Scientist: A loop tryptophan stands out at this site, alongside a helix and a short strand rich in nonpolar side chains. The target is a Nocardia Gfo/Idh/MocA-like oxidoreductase N-terminal domain-containing protein.

Its sequence is: MRTHPTAFAWVDLAVSPWSELDNARIRRLARQLGYRLYWPRPSVLPLVDQIRAADVDAVIAPSPTHFDVIQLHALMCVVDVETAEPRMSFARWTTFPGMVGQA

The starting 84-residue minibinder is: HMSEEEAYKMFEEFQEKVEEIMKEGKEKGLSPEEVKEKLQELFRWAIEQLSEVPEEQEELKQELFQKILRIIIRQIEEVERRAQ

The two are predicted to dock like this:
Amino acid sequence: MRTHPTAFAWVDLAVSPWSELDNARIRRLARQLGYRLYWPRPSVLPLVDQIRAADVDAVIAPSPTHFDVIQLHALMCVVDVETAEPRMSFARWTTFPGMVGQA
Amino acid sequence: HMSEEEAYKMFEEFQEKVEEIMKEGKEKGLSPEEVKEKLQELFRWAIEQLSEVPEEQEELKQELFQKILRIIIRQIEEVERRAQ
């Protein structure tokens, strides 16, 4: 029996200072994918640490521009990443990419 | 809409662009930050290209994305290692 899947709603306010459109896109995608949304409180912790603490199954953002490439790589080690526009789905690594060849 | 053949061609172009960035960085003595910025811009370009891959080819899209991400991360790690 499956637990109720939960997604961390993420908007980088530096990229999108505040937009009801971005929030609506996240809600729509979460509904389409069957996720319950967790809306984080403001935090000084790195995003990956916030997501680990929230114990979610995915992160949903308005677009890939809300992440830098290093941050996205780190997130994919722990959760699925979904973006609304463009619509992209980045499945969690089953084996960490930088750990290829580790015994 | 991007065909499977066009997607593989885009990936080849991506690989060529990575090589060009790394070569330019070495030849012109670009700072680690300058090279990383170029690699992040290239990553954005690649994501935009992948968004043109139709839903029927989601498996291909995921495969190419993972290869692109792995390559970019490897190059950033190399740039940072050389800066030490």

How do they meet?

Colleague: The binder's second and third helices lie across the site, from the target's Val69 to its strand around Ser89 and that tryptophan, Trp93. All structures and outcomes here are computed, so experiments could show something different.

Scientist: What happens when the binder's glutamate 41 goes to lysine?

Colleague: It ranks about the same, so the starting design remains the current lead. Neither side chain at this second-helix position keeps hold of the target, which may be why reversing the charge matters little.

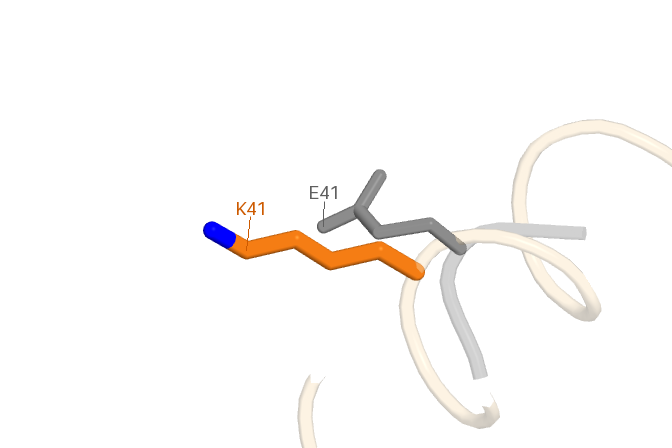
Glutamate 41 to lysine, old side chain gray and new orange, with no target residue, otherwise blue, near enough to draw. Dashes in these pictures mark polar contacts in a single prediction; the discussion ignores those that don't recur across predictions.

Scientist: And glutamate 58 to histidine, glutamine 62 to serine and leucine 69 to serine, in the third helix?

Colleague: Together they rank worse. Position 62 loses its hydrogen bond to the target's Ser89 backbone, and position 69 stops nestling against the target's His73, Met76 and Trp93. Either loss could matter.

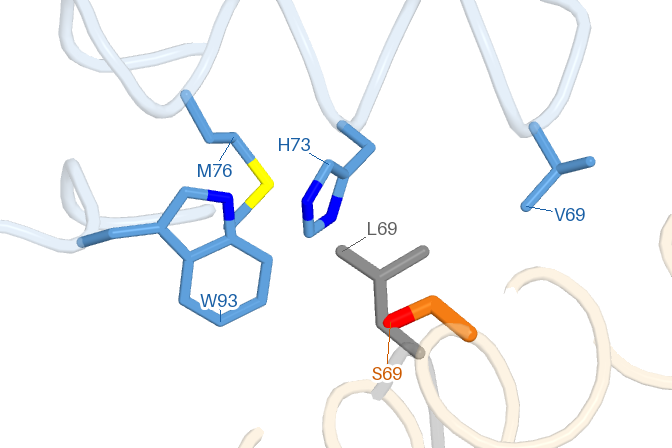
Leucine 69 to serine, with target Val69, His73, Met76 and Trp93.

Scientist: What about isoleucine 47 to arginine, glutamine 66 to phenylalanine and isoleucine 72 to leucine?

Colleague: That trial ranks lower. Binder Ile47 rests against the target's Pro64, Met88 and Phe90, whereas arginine forms a salt bridge with target Asp68 and a hydrogen bond to the Thr65 backbone. The binder sits differently, and these polar links apparently fail to compensate.

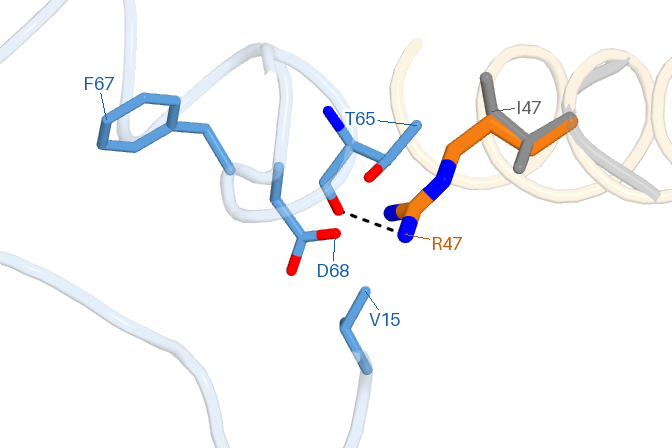
Isoleucine 47 to arginine, overlaid in the new pose, with target Thr65 and Asp68.

Scientist: Glutamine 57 to methionine, glutamine 66 to arginine and leucine 69 to histidine?

Colleague: The combination ranks worse. Binder loop position 57 stays off the target, while 66 and 69 both let go of its Trp93. Histidine meets the target's Leu72 and His73 but leaves Met76, suggesting it covers this oily patch less well than leucine.

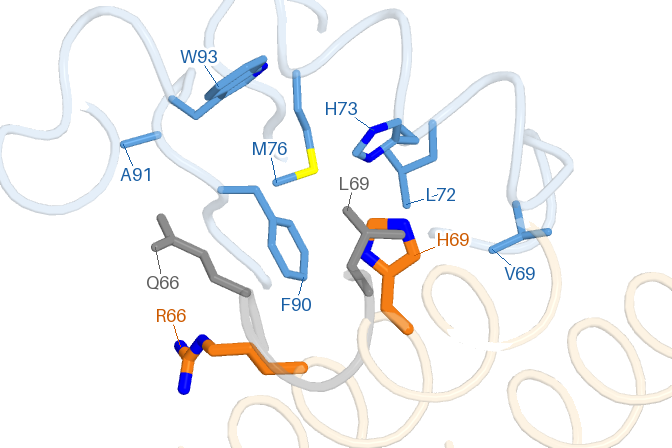
Leucine 69 to histidine and glutamine 66 to arginine, with target Leu72, His73, Met76 and Trp93.

Scientist: How does isoleucine 72 to tyrosine fare?

Colleague: It ranks far worse. The isoleucine leans on the target's Val69, and with tyrosine the binder cannot be placed reliably. The ring may be too bulky, though no dependable contacts confirm that.

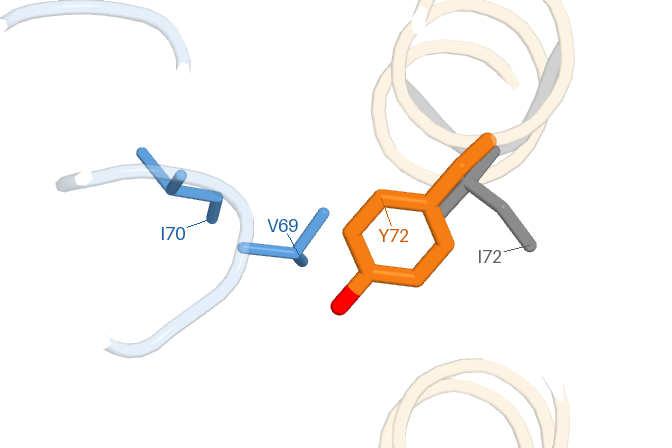
Isoleucine 72 to tyrosine, laid onto the earlier pose, with target Val69 and Ile70.

Scientist: And glutamine 66 to phenylalanine alone?

Colleague: This ranks lower. The ring keeps glutamine's contact with the target's Trp93 and adds Met76, so the contacts do not explain the drop.

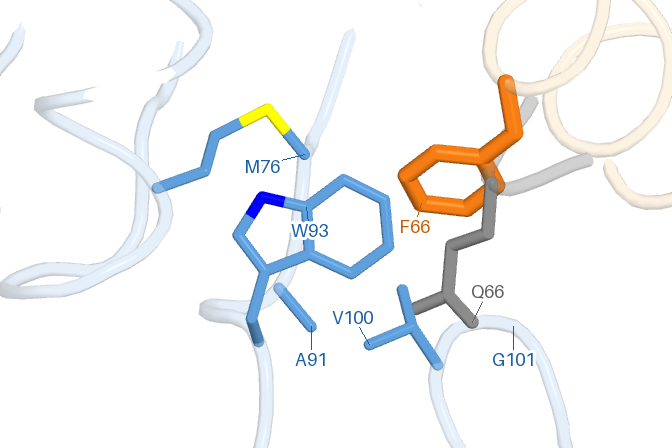
Glutamine 66 to phenylalanine, with target Met76, Ala91 and Trp93.

Scientist: What does serine 51 to aspartate do?

Colleague: The design ranks far lower. The small serine on the second helix sits against the target's Pro86, while aspartate leaves the binder's placement uncertain. A charge there may be costly to shield from water.

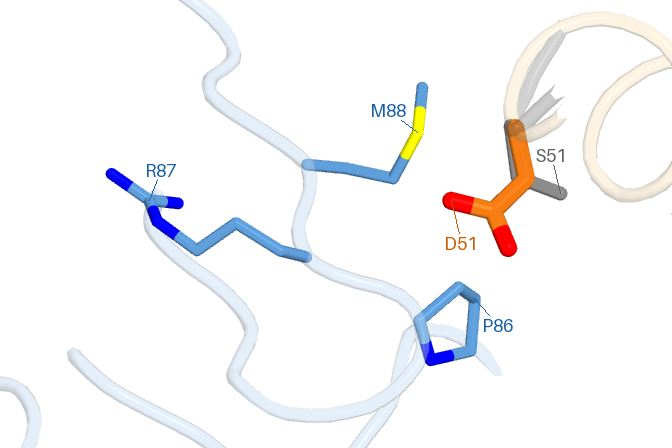
Serine 51 to aspartate, laid onto the earlier pose, with target Pro86, Arg87 and Met88.

Scientist: Phenylalanine 65 to methionine?

Colleague: It ranks far better and becomes the current lead. On the third helix, phenylalanine touches the target's Leu72, Met76 and Phe90, and methionine keeps only Phe90. Binder Leu69 also loses target His73. The contacts alone do not explain the gain, but a flexible chain may fit this nonpolar surface more comfortably than a rigid ring.

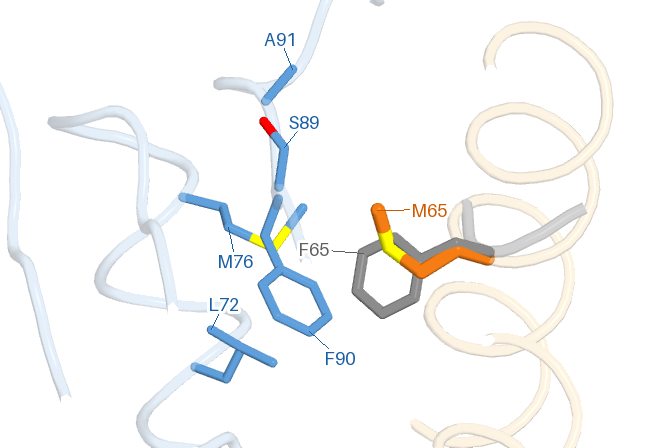
Phenylalanine 65 to methionine, with target Leu72, Met76 and Phe90.

Scientist: From there, glutamine 62 to asparagine?

Colleague: That ranks far worse. The hydrogen bond to the target's Ser89 backbone disappears, perhaps because the amide is now poorly positioned. Binder Ser51 and Ile76 also part from target Pro86 and Ile70, respectively.

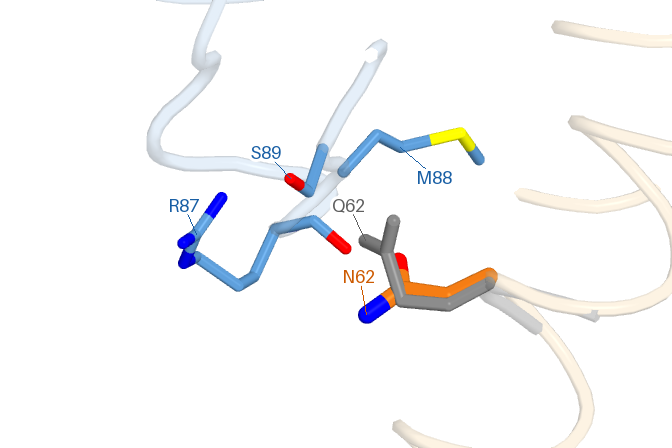
Glutamine 62 to asparagine, overlaid in the new pose, with target Arg87, Met88 and Ser89.

Scientist: And glutamine 62 to arginine?

Colleague: Arginine ranks lower than the current lead. It gives up the same hydrogen bond and finds no lasting replacement. It has donor groups to spare, so geometry is the likelier problem.

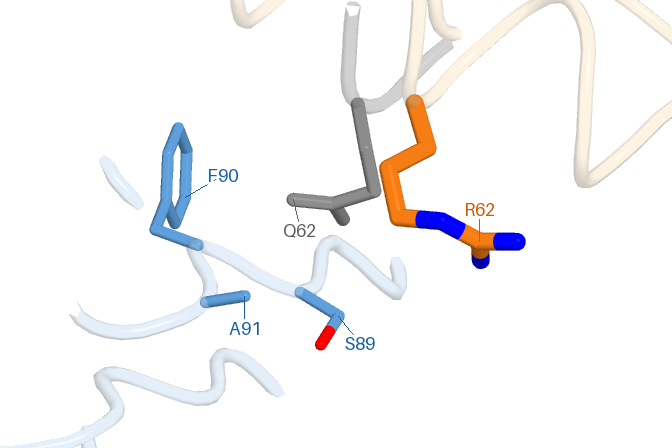
Glutamine 62 to arginine, with target Ser89, Phe90 and Ala91.

Scientist: What about glutamate 58 to proline?

Colleague: The edit ranks worse. A glancing contact with the target's Ser89 goes, and binder Lys61 leaves target Met88. Proline restricts the backbone and may distort the start of the third helix.

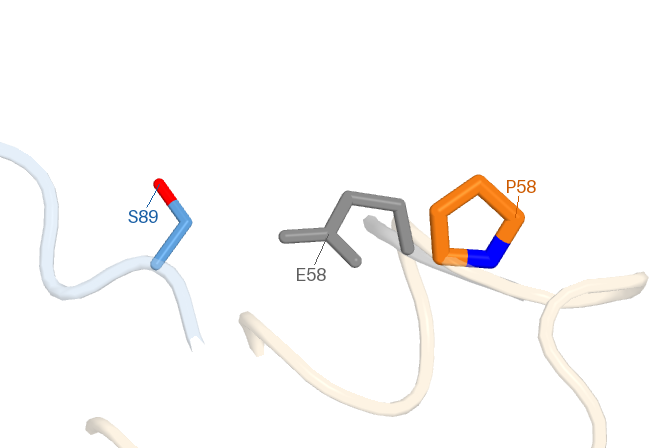
Glutamate 58 to proline, with target Ser89.

Scientist: Phenylalanine 43 to aspartate, leucine 50 to tyrosine and serine 51 to threonine?

Colleague: These second-helix edits rank lower. The binder adopts another pose, with position 43 keeping the target's Val69 but losing Leu72, and positions 50 and 51 leaving the target's Met88 and Pro86. Putting a charge against nonpolar residues plausibly contributes.

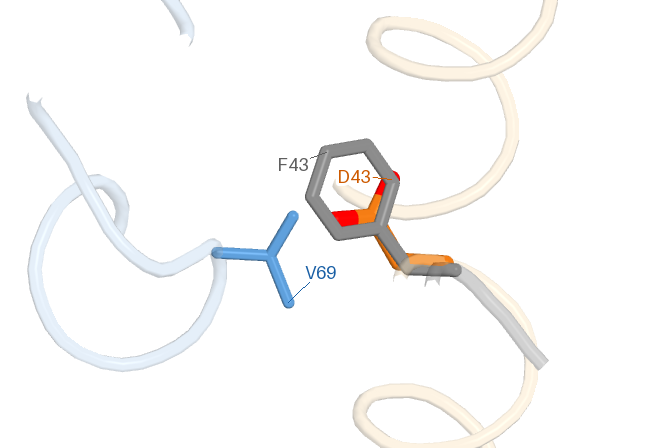
Phenylalanine 43 to aspartate, overlaid in the new pose, with target Val69.

Scientist: Leucine 50 to asparagine, arginine 70 to lysine and isoleucine 72 to serine?

Colleague: This set ranks far lower. Binder Ser72 still reaches target Val69, but position 70 releases target Trp93. The binder shifts, its Phe43, Ile47 and Gln62 losing the target's Leu72, Phe90 and Ser89 hydrogen bond, respectively. No single edit can be blamed.

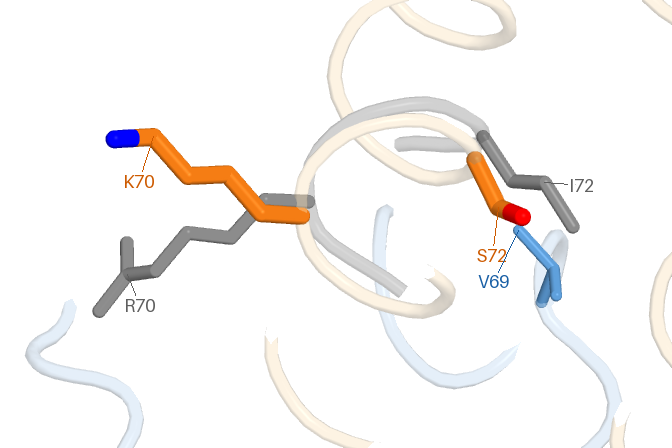
Arginine 70 to lysine and isoleucine 72 to serine, overlaid in the new pose, with target Val69.

Scientist: Lysine 36 to isoleucine, glutamate 52 to lysine and glutamine 66 to arginine?

Colleague: The trial ranks higher, and all three edits enter the current lead. Positions 36 and 52 have no stable target contact before or after. Arginine, like glutamine, lies against the target's Trp93, and binder Ile47 gains target Met88. A positive charge can pair well with an aromatic ring, but arginine's share is not isolated.

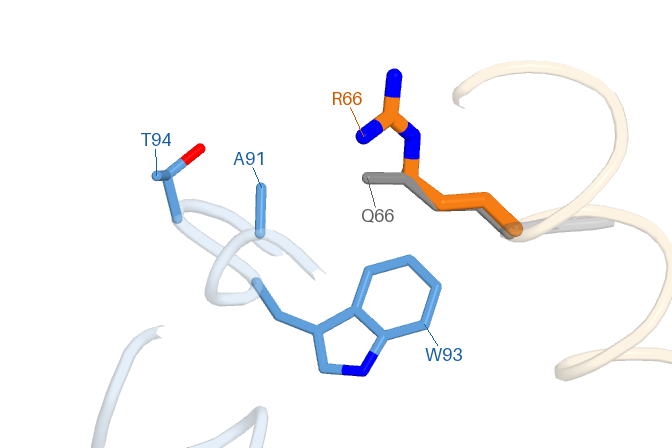
Glutamine 66 to arginine, with target Ala91, Trp93 and Thr94.

Scientist: How about glutamine 62 to serine by itself?

Colleague: It ranks better and is carried forward. Serine keeps the hydrogen bond to the target's Ser89 backbone and also tucks against that residue. Binder Glu58 gains target Arg87, binder Met65 trades target Met76 for Met88, and binder Ile47 trades target Met88 and Phe90 for Pro86. A compact hydroxyl may let the helix settle closer to the strand. Context seems to matter, since serine misses this bond in the earlier triple edit.

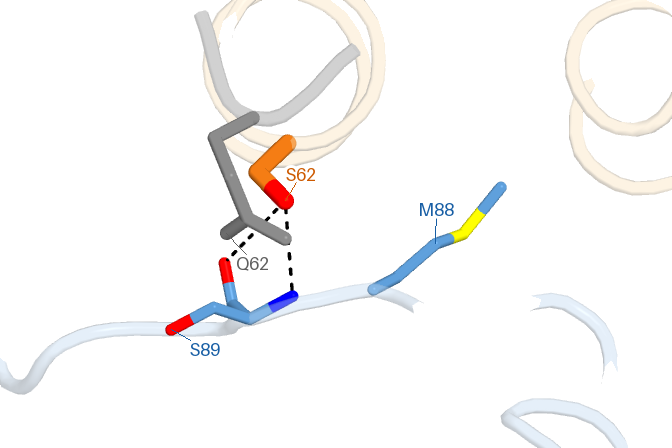
Glutamine 62 to serine, overlaid in the new pose, with target Met88 and Ser89.

Scientist: Glutamate 58 to aspartate, arginine 66 to methionine and arginine 70 to alanine?

Colleague: Those rank worse. The shorter aspartate only grazes the target's Arg87 and loses a hydrogen bond to its Ser89 backbone. Methionine keeps arginine's neighbors but cannot donate its hydrogen bond to the target's Ala91 backbone, and alanine scarcely reaches target Trp93. Each loss may contribute.

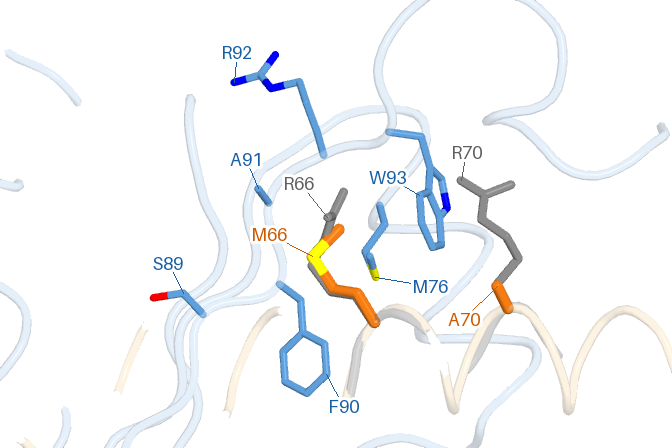
Arginine 66 to methionine and arginine 70 to alanine, with target Met76, Phe90, Ala91 and Trp93.

Scientist: Isoleucine 47 to tryptophan, lysine 61 to aspartate and isoleucine 73 to serine?

Colleague: The result ranks lower. Tryptophan adds the target's Thr65 and Met88, while aspartate just brushes Met88. Serine hydrogen-bonds to target His73 but abandons its Val69 and Ile70. The binder shifts, and its Ser51 and Leu69 lose contacts too, which may outweigh the gains.

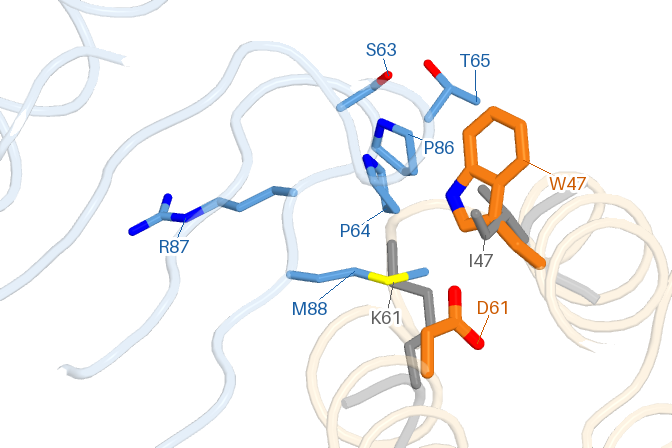
Isoleucine 47 to tryptophan and lysine 61 to aspartate, with target Pro64, Thr65, Pro86 and Met88.

Scientist: And serine 62 to glutamine, methionine 65 to phenylalanine and arginine 66 to glutamine?

Colleague: Restoring those starting residues ranks far worse. Binder Gln62 still bonds to target Ser89, and phenylalanine regains the target's Leu72 and Met76, but position 66 loses its whole grip on the target. That supports the three replaced residues as a group.

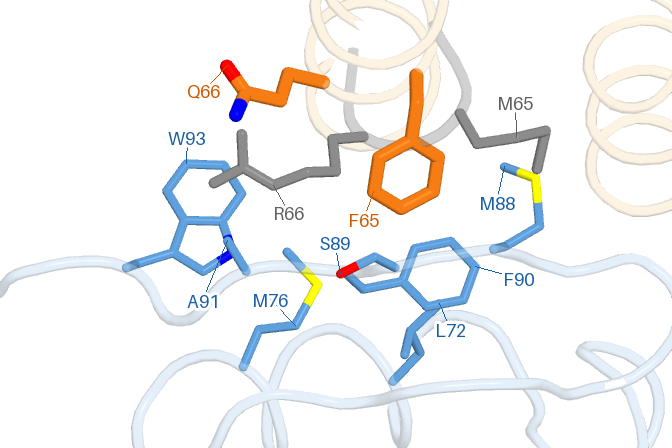
Arginine 66 to glutamine and methionine 65 to phenylalanine, with target Leu72, Met76, Phe90 and Trp93.

Scientist: Which design ranks highest overall?

Colleague: The current lead, whose sequence is: HMSEEEAYKMFEEFQEKVEEIMKEGKEKGLSPEEVIEKLQELFRWAIEQLSKVPEEQEELKSELMRKILRIIIRQIEEVERRAQ

It carries lysine 36 to isoleucine, glutamate 52 to lysine, glutamine 62 to serine, phenylalanine 65 to methionine and glutamine 66 to arginine. It ranks far better than the start, and its interface is confidently predicted.

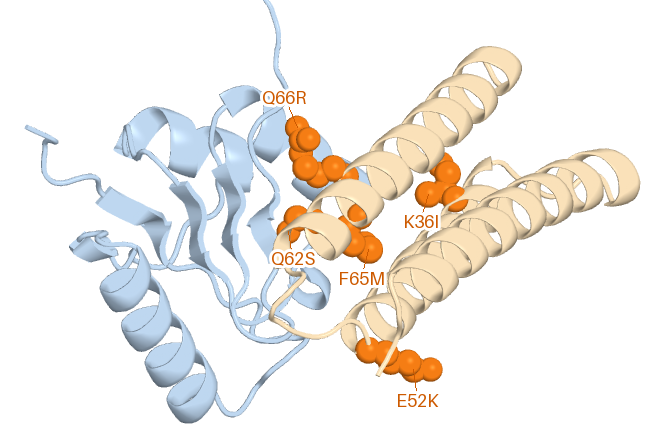
The final complex, target pale blue and binder pale orange, with changed side chains as orange spheres.

Scientist: So what does this target want from a binder?

Colleague: The predictions favor a nonpolar core edged with hydrogen bonds to the target's backbone. Binder Phe43, Leu69, Ile72, Ile73 and Ile76 cover the target helix around Val69, while binder Ile47 and a small, neutral Ser51 meet target Pro86. Single edits support flexible methionine at 65, against the target's Met88 and Phe90, and serine at 62, bonded to its Ser89. Binder Glu58 also bonds there, and grouped edits suggest arginines at 66 and 70 beside target Trp93, with 66 bonding to target Ala91.

In the binder, they disfavor aspartate at 51, proline at 58, asparagine or arginine at 62, and the aromatic rings tried at 65, 66 and 72. Polar replacements in the nonpolar core also look unfavorable, though they appear only in combinations. Above all, the predictions seem to favor side chains that fit over those that simply touch more of the target.